# Designing a nanobody against a Nematocida S1 motif protein

The starting design is a nanobody (VHH) that sits against an S1 motif domain-containing protein from Nematocida, using all three CDR loops and part of its framework. The structures and binding effects described here are model predictions, not experimental findings.

Target: MALPGEYGYTPRLIRPYVNSTAACIVEYIAYNHVLLRIIAIDGIKSIEVPAVIHREDAQYGIKDETKLNELFSPGDTVHGRVLSLGESGNVVISTADTAHGVVKAKDYETLQDIRMSKNKFIHNGKELNRKNAVL

Starting design: AVQLQASGGGFVQPGGSLRLSCAASGFTDESISTGWFRQAPGKEREFVSSITYSASNINYADSVKGRFTISRDNSKNTVYLQMNSLRAEDTATYYCAKRTKNSGKILRDYWGQGTQVTVSS

A model of the two together, with the target as the first chain:
Amino acid sequence: MALPGEYGYTPRLIRPYVNSTAACIVEYIAYNHVLLRIIAIDGIKSIEVPAVIHREDAQYGIKDETKLNELFSPGDTVHGRVLSLGESGNVVISTADTAHGVVKAKDYETLQDIRMSKNKFIHNGKELNRKNAVL
Amino acid sequence: AVQLQASGGGFVQPGGSLRLSCAASGFTDESISTGWFRQAPGKEREFVSSITYSASNINYADSVKGRFTISRDNSKNTVYLQMNSLRAEDTATYYCAKRTKNSGKILRDYWGQGTQVTVSS
Repeated sequence: MALPGEYGYTPRLIRPYVNSTAACIVEYIAYNHVLLRIIAIDGIKSIEVPAVIHREDAQYGIKDETKLNELFSPGDTVHGRVLSLGESGNVVISTADTAHGVVKAKDYETLQDIRMSKNKFIHNGKELNRKNAVL
Repeated sequence: AVQLQASGGGFVQPGGSLRLSCAASGFTDESISTGWFRQAPGKEREFVSSITYSASNINYADSVKGRFTISRDNSKNTVYLQMNSLRAEDTATYYCAKRTKNSGKILRDYWGQGTQVTVSS
């Protein structure tokens, strides 16, 4: 492996590991799961790998009538805990902890990043529905 | 290979006008919206304006309302930003961004290269 400044040098990125905190970008929301890509682990830029949040891991005590698109939206930045590295190629993430969830919402039409204020996402005077990461 | 090409920037005196273009090529997925953003040195990128593919919904940041107009020509796959009554605080690199949806319902956001707008006496 080459060092910085040497011919053939390639910067290393962190890889996900169990119980680490992942920062993810939401890609797709299905009935029973959310697909994401991991972009950072414990605040350090990561190799981008596919991830999934299963319905039962999205919110503690999630009720049958709760829709996942009321908790997440494509483009959102999500913080969660790595539960497993998965055998099918998807890292499994939990946002059940109150400290985990959406930290930056993406507005669907404007693509504007909306940061959390007072544990809420407010856009044009309306509160957005998200599973907020509560401090 | 998909591309977004932002152009039309330049130097202009306060009170002047510029028209930016965001030309899209190589996209086969459904278009959702296109937006303009800007970033001055040392500042975060900020929203300027957006338009949906059908032009059914148009948005402006408060700082540009009444001065900037977004429009689109879908036959040319191009979104325009007409900037009138320019001020020194409009000086920034302007970026366009496009959101698409594929047949699998996956949303993807693309960013163009920036075009520099400088408003100075």

Numbering is sequential along each chain, and residues belong to the binder unless marked as the target's. CDR1, CDR2 and the framework residues F37 and F47 gather around the target's Y108–Q112 segment. In CDR3, R99 hydrogen-bonds to the backbone of target Y108, K105 and I106 rest against target Y28, and L107 meets target P74 and Y108. Each mutant is built from, and compared with, the best design so far, called the baseline.

1. Problem: What does G104R do in CDR3? Solution: Predicted binding is stronger, and this mutant becomes the baseline. The glycine only grazes target Y28, and the arginine finds no lasting partner, so the contacts do not explain the gain.

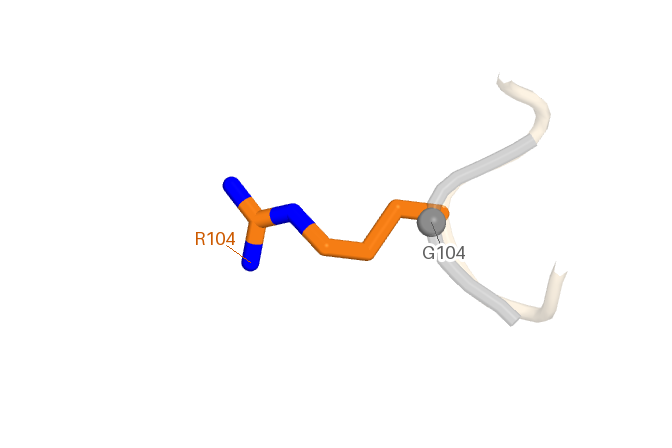
G104R, with the old side chain gray and the new one orange; target residues, blue in close-ups, are too distant to appear here. Only one of the repeated predictions is pictured each time, with dashes for its possible hydrogen bonds; the discussion ignores those that don't recur across predictions.

2. Problem: How do I32L and S33R in CDR1 fare alongside R99L and R108K in CDR3? Solution: Predicted binding is far weaker, and the baseline stands. The mutant cannot be placed reliably on the target. In the baseline, S33 hydrogen-bonds to the backbone of target E109, and R99 to target S73 and the backbone of target P74 and Y108. A leucine side chain cannot make R99's bonds, a plausible cause, though any of the substitutions may contribute.

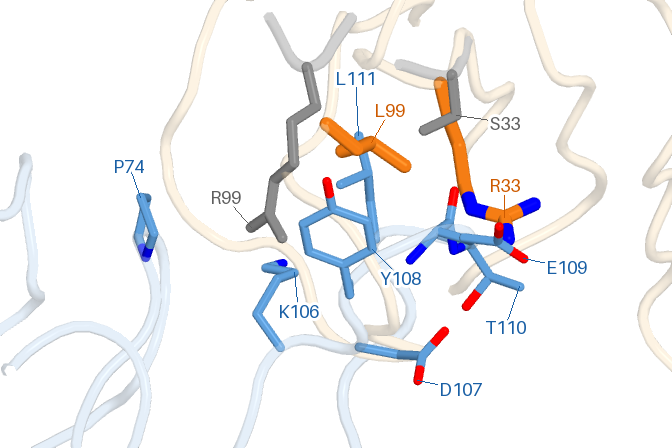
R99L and S33R, overlaid on the baseline pose near target P74, Y108 and E109.

3. Problem: What follows from D109F, an acid-to-aromatic change in CDR3? Solution: Far stronger predicted binding makes this the new baseline. The aspartate only skims the surface, whereas the phenylalanine lies against target I25, P74, G75, K106 and L111, and its backbone hydrogen-bonds to that of target E27. The pose shifts, bringing S33 against target L111, F37 against target K106, and E44 into a salt bridge with target K104. Covering this largely nonpolar patch probably helps.

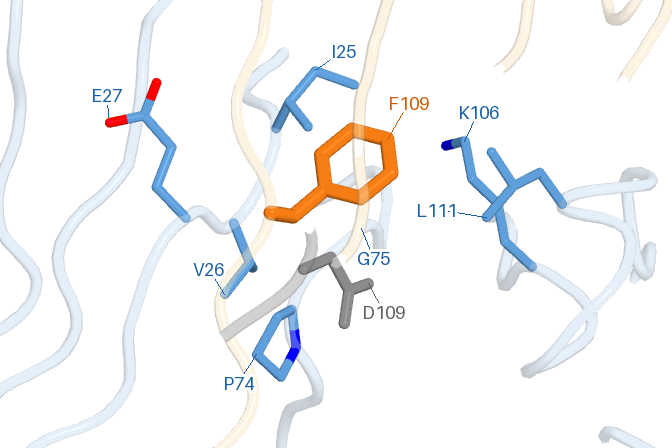
D109F among target I25, E27, P74, G75, K106 and L111.

4. Problem: How does N59Y in CDR2 compare? Solution: It is set aside, with much weaker predicted binding. The asparagine touches target T110 and Q112 and hydrogen-bonds to the latter, while the tyrosine keeps only the contact with target T110. The lost bond and the ring's bulk may both count against it.

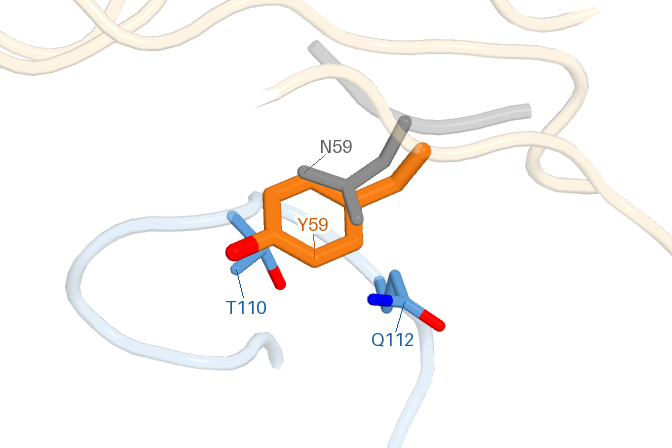
N59Y beside target T110 and Q112.

5. Problem: What happens when S33V in CDR1, T52S and N57R in CDR2, and F109E in CDR3 come together? Solution: Predicted binding weakens sharply, so none is kept. R57 and E109 form salt bridges with target E109 and K106, respectively. However, position 33 loses its hydrogen bond, position 52 leaves target E109, and the phenylalanine's broad contact disappears. The shifted pose also breaks the salt bridges from E44 and R45 to target K104 and E48. The new charge pairs apparently cannot repay these losses.

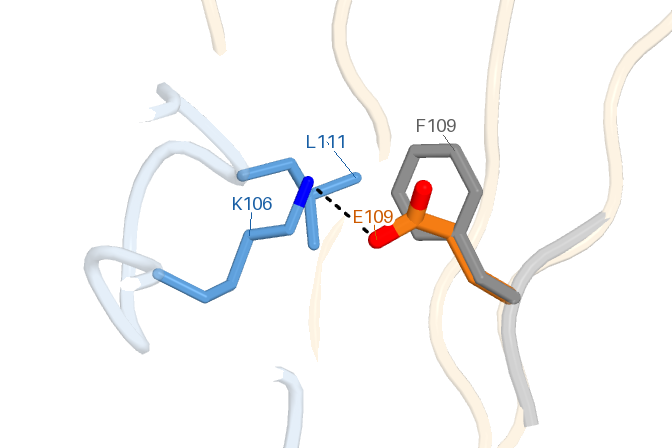
F109E near target K106 and L111, with the old binder overlaid on the new pose.

6. Problem: What comes of combining T34R in CDR1, T52R in CDR2, and R99K and F109G in CDR3? Solution: The baseline stays, as predicted binding is far weaker. No dependable pose emerges. Glycine removes the ring at 109, and lysine is unlikely to reproduce R99's hydrogen bonds to the backbone of target P74, D107 and Y108. The two new arginines might also crowd the interface, but these effects cannot be separated.

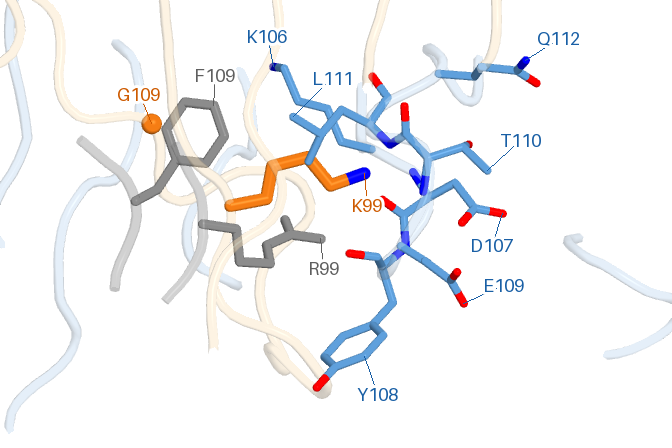
R99K and F109G, overlaid on the baseline pose along target K106–Q112.

7. Problem: What is the effect of L107W in CDR3? Solution: Predicted binding is much weaker, and the leucine stays. The tryptophan keeps the contact with target Y108 and adds target P74, so the contacts alone do not explain the drop. Its large ring may be hard for the loop to accommodate.

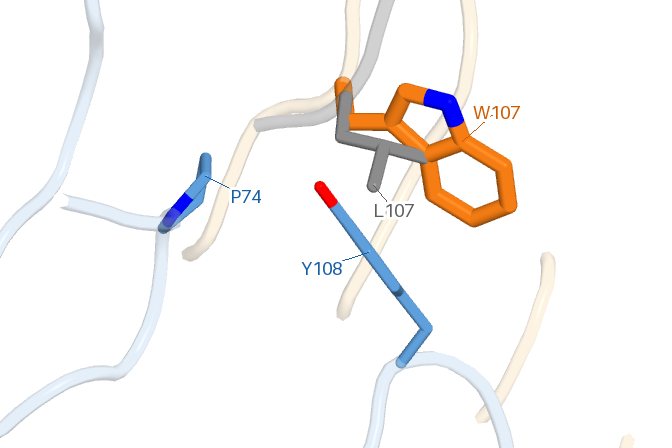
L107W beside target P74 and Y108.

8. Problem: How does T34F in CDR1 fare? Solution: Weaker predicted binding leaves the baseline in place. The threonine brushes target L111, while the phenylalanine makes no stable contact, although W111 now reaches target R37. The cost may lie in fitting a large ring within the nanobody itself.

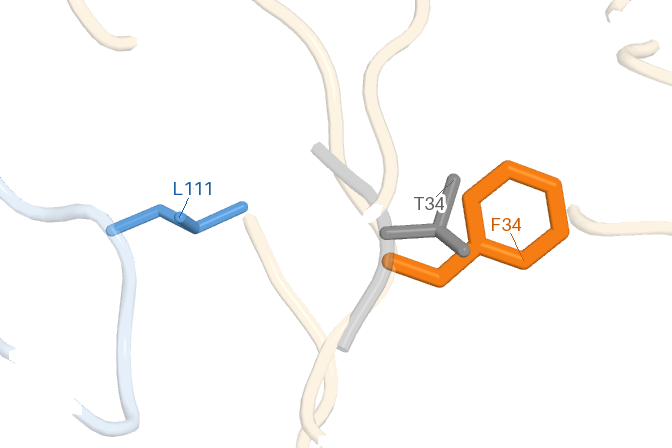
T34F near target L111.

9. Problem: What results from N57T in CDR2 together with K105G, L107V and F109D in CDR3? Solution: Predicted binding is stronger, and all four substitutions enter the baseline. T57 gives up a hydrogen bond to target E109, and G105 and D109 touch the target only lightly. As the pose shifts, the backbone hydrogen bond with target E27 passes from position 109 to V107, which rests on target P74. R108 gains contact with target E27, R99 with target P74, and F47 with target T110, while the S33, F37 and E44 contacts that came with F109 are lost. CDR3 seems to find another way to sit, though no single substitution can take the credit.

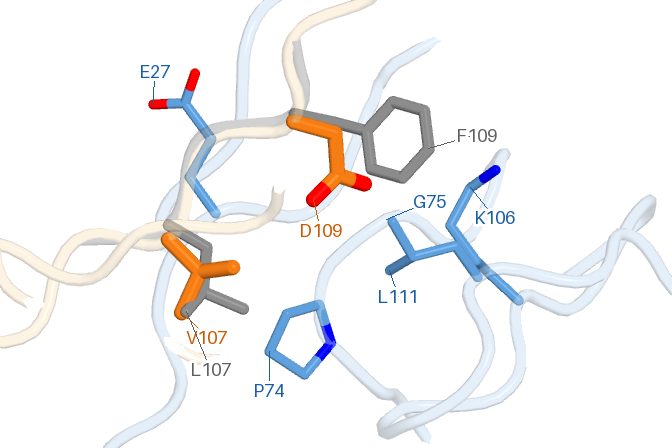
F109D and L107V near target E27, P74 and K106, with the old binder overlaid on the new pose.

10. Problem: What does D109I do in this version of CDR3? Solution: Predicted binding becomes far weaker, so the aspartate is retained. It has only glancing contact with target G75, K106 and L111, yet the isoleucine mutant has no trustworthy pose. Phenylalanine's earlier benefit may have depended on its shape or on the earlier loop, rather than on nonpolar character alone.

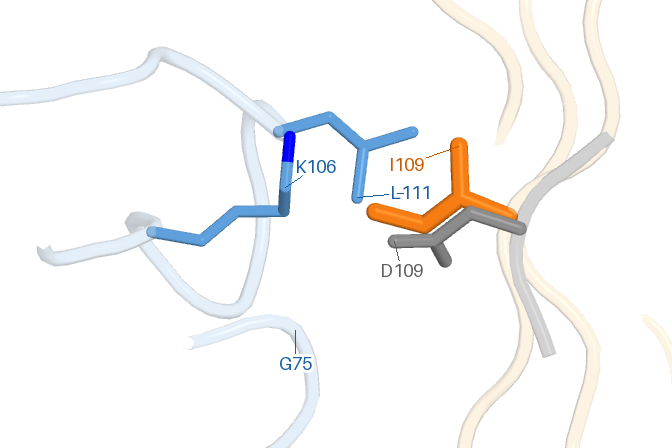
D109I, overlaid on the baseline pose near target G75, K106 and L111.

11. Problem: How does CDR2 respond to N59I? Solution: The mutant is dropped for weaker predicted binding. Both side chains meet target T110. S50 gains a hydrogen bond to that residue's backbone, but F47 loses target T110 and R99 loses its packing against target P74. A branched, nonpolar side chain here may unsettle the wider interface.

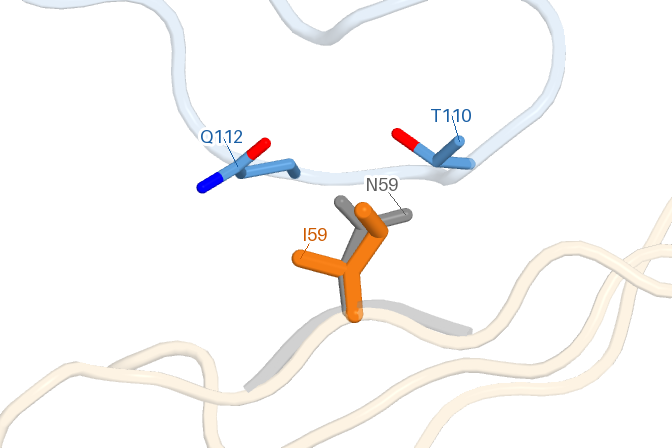
N59I near target T110 and Q112, with the old binder overlaid on the new pose.

12. Problem: What about K98G, at the base of CDR3? Solution: Predicted binding weakens, and the lysine remains. Either residue makes only faint contact with target L111, but T52 loses target E109 in the mutant. The lysine may support the loops indirectly, in a way that flexible glycine cannot.

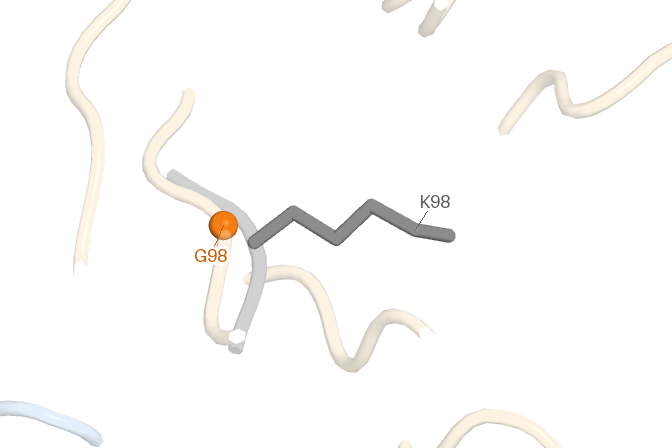
K98G, with no target residue near enough to be drawn.

13. Problem: Where does N59D in CDR2 leave the design? Solution: Predicted binding is essentially unchanged, and the baseline keeps its asparagine. Aspartate has nearly the same shape and likewise lies against target T110. Set beside tyrosine and isoleucine, this suggests that a compact polar side chain matters more here than charge.

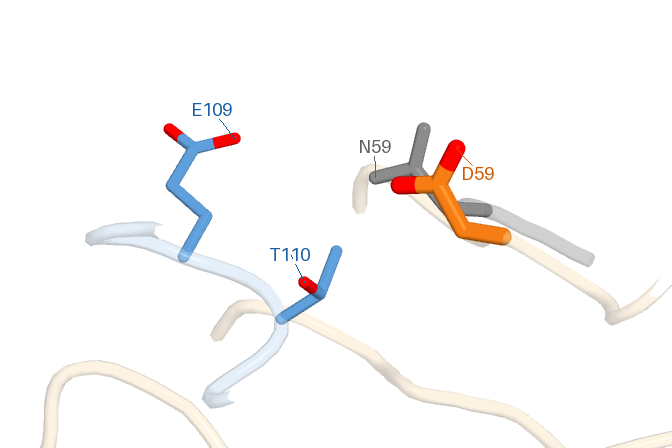
N59D beside target E109 and T110.

14. Problem: What does S50I bring to CDR2? Solution: It gives weaker predicted binding and is not carried forward. The isoleucine keeps target T110 and adds target L111, but I32 loses target Y108, T52 loses target E109, and the hydrogen bond from S33 to that residue's backbone breaks. The extra bulk probably holds the target loop away from these neighbors.

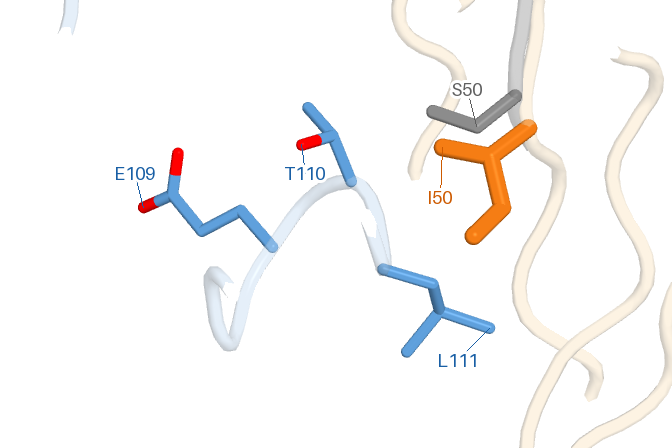
S50I beside target E109, T110 and L111.

15. Problem: What happens when D109R reverses a charge in CDR3? Solution: Predicted binding is far weaker, and the baseline holds. The aspartate sits loosely by target G75, K106 and L111, whereas the arginine mutant cannot be positioned with confidence. Repulsion from target K106 is possible, but uncharged isoleucine also fares badly, so this loop arrangement may depend on the aspartate itself.

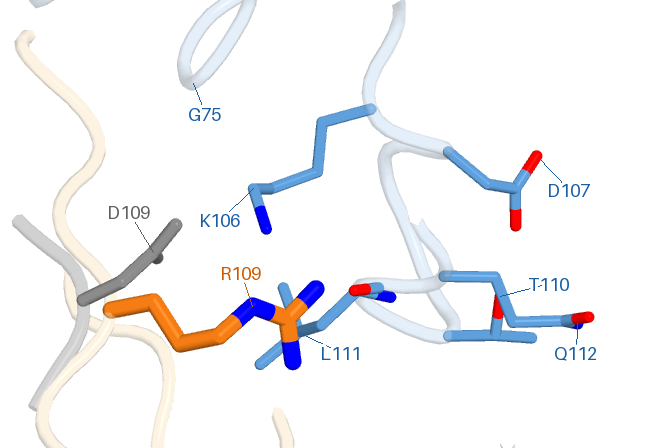
D109R, overlaid on the baseline pose near target G75, K106 and L111.

The best design overall is mutant 9, whose predicted binding is far stronger than the start's and whose interface is modelled with confidence. It differs from the start by N57T, G104R, K105G and L107V.

Final design: AVQLQASGGGFVQPGGSLRLSCAASGFTDESISTGWFRQAPGKEREFVSSITYSASTINYADSVKGRFTISRDNSKNTVYLQMNSLRAEDTATYYCAKRTKNSRGIVRDYWGQGTQVTVSS

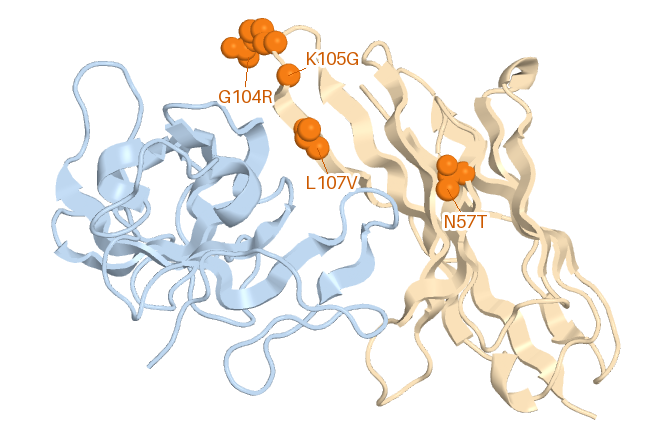
The final complex, with the target pale blue, the binder pale orange and the side chains that differ from the start as orange spheres.

The predictions favor a binder that closely cradles the target's Y108–Q112 segment. Nonpolar I32 meets target Y108, while aromatic F37 and F47 cover target T110–Q112. Small polar side chains line the rest: S33 bonds to the backbone of target E109, T52 rests against the same residue, and S50 and an asparagine or aspartate at 59 meet target T110.

In CDR3, they favor an arginine at 99 that bridges the backbones of target P74 and Y108, along with a hold on the target strand at E27 and Y28. That hold comes from nonpolar I106, the backbone of compact V107, and a salt bridge from R108 to target E27. Position 109 appears to depend on context, with phenylalanine preferred in the earlier loop and aspartate preferred over isoleucine or arginine in the final one. The changes to avoid are larger nonpolar or aromatic side chains at 34, 50 and 59, tryptophan at 107, and glycine at 98.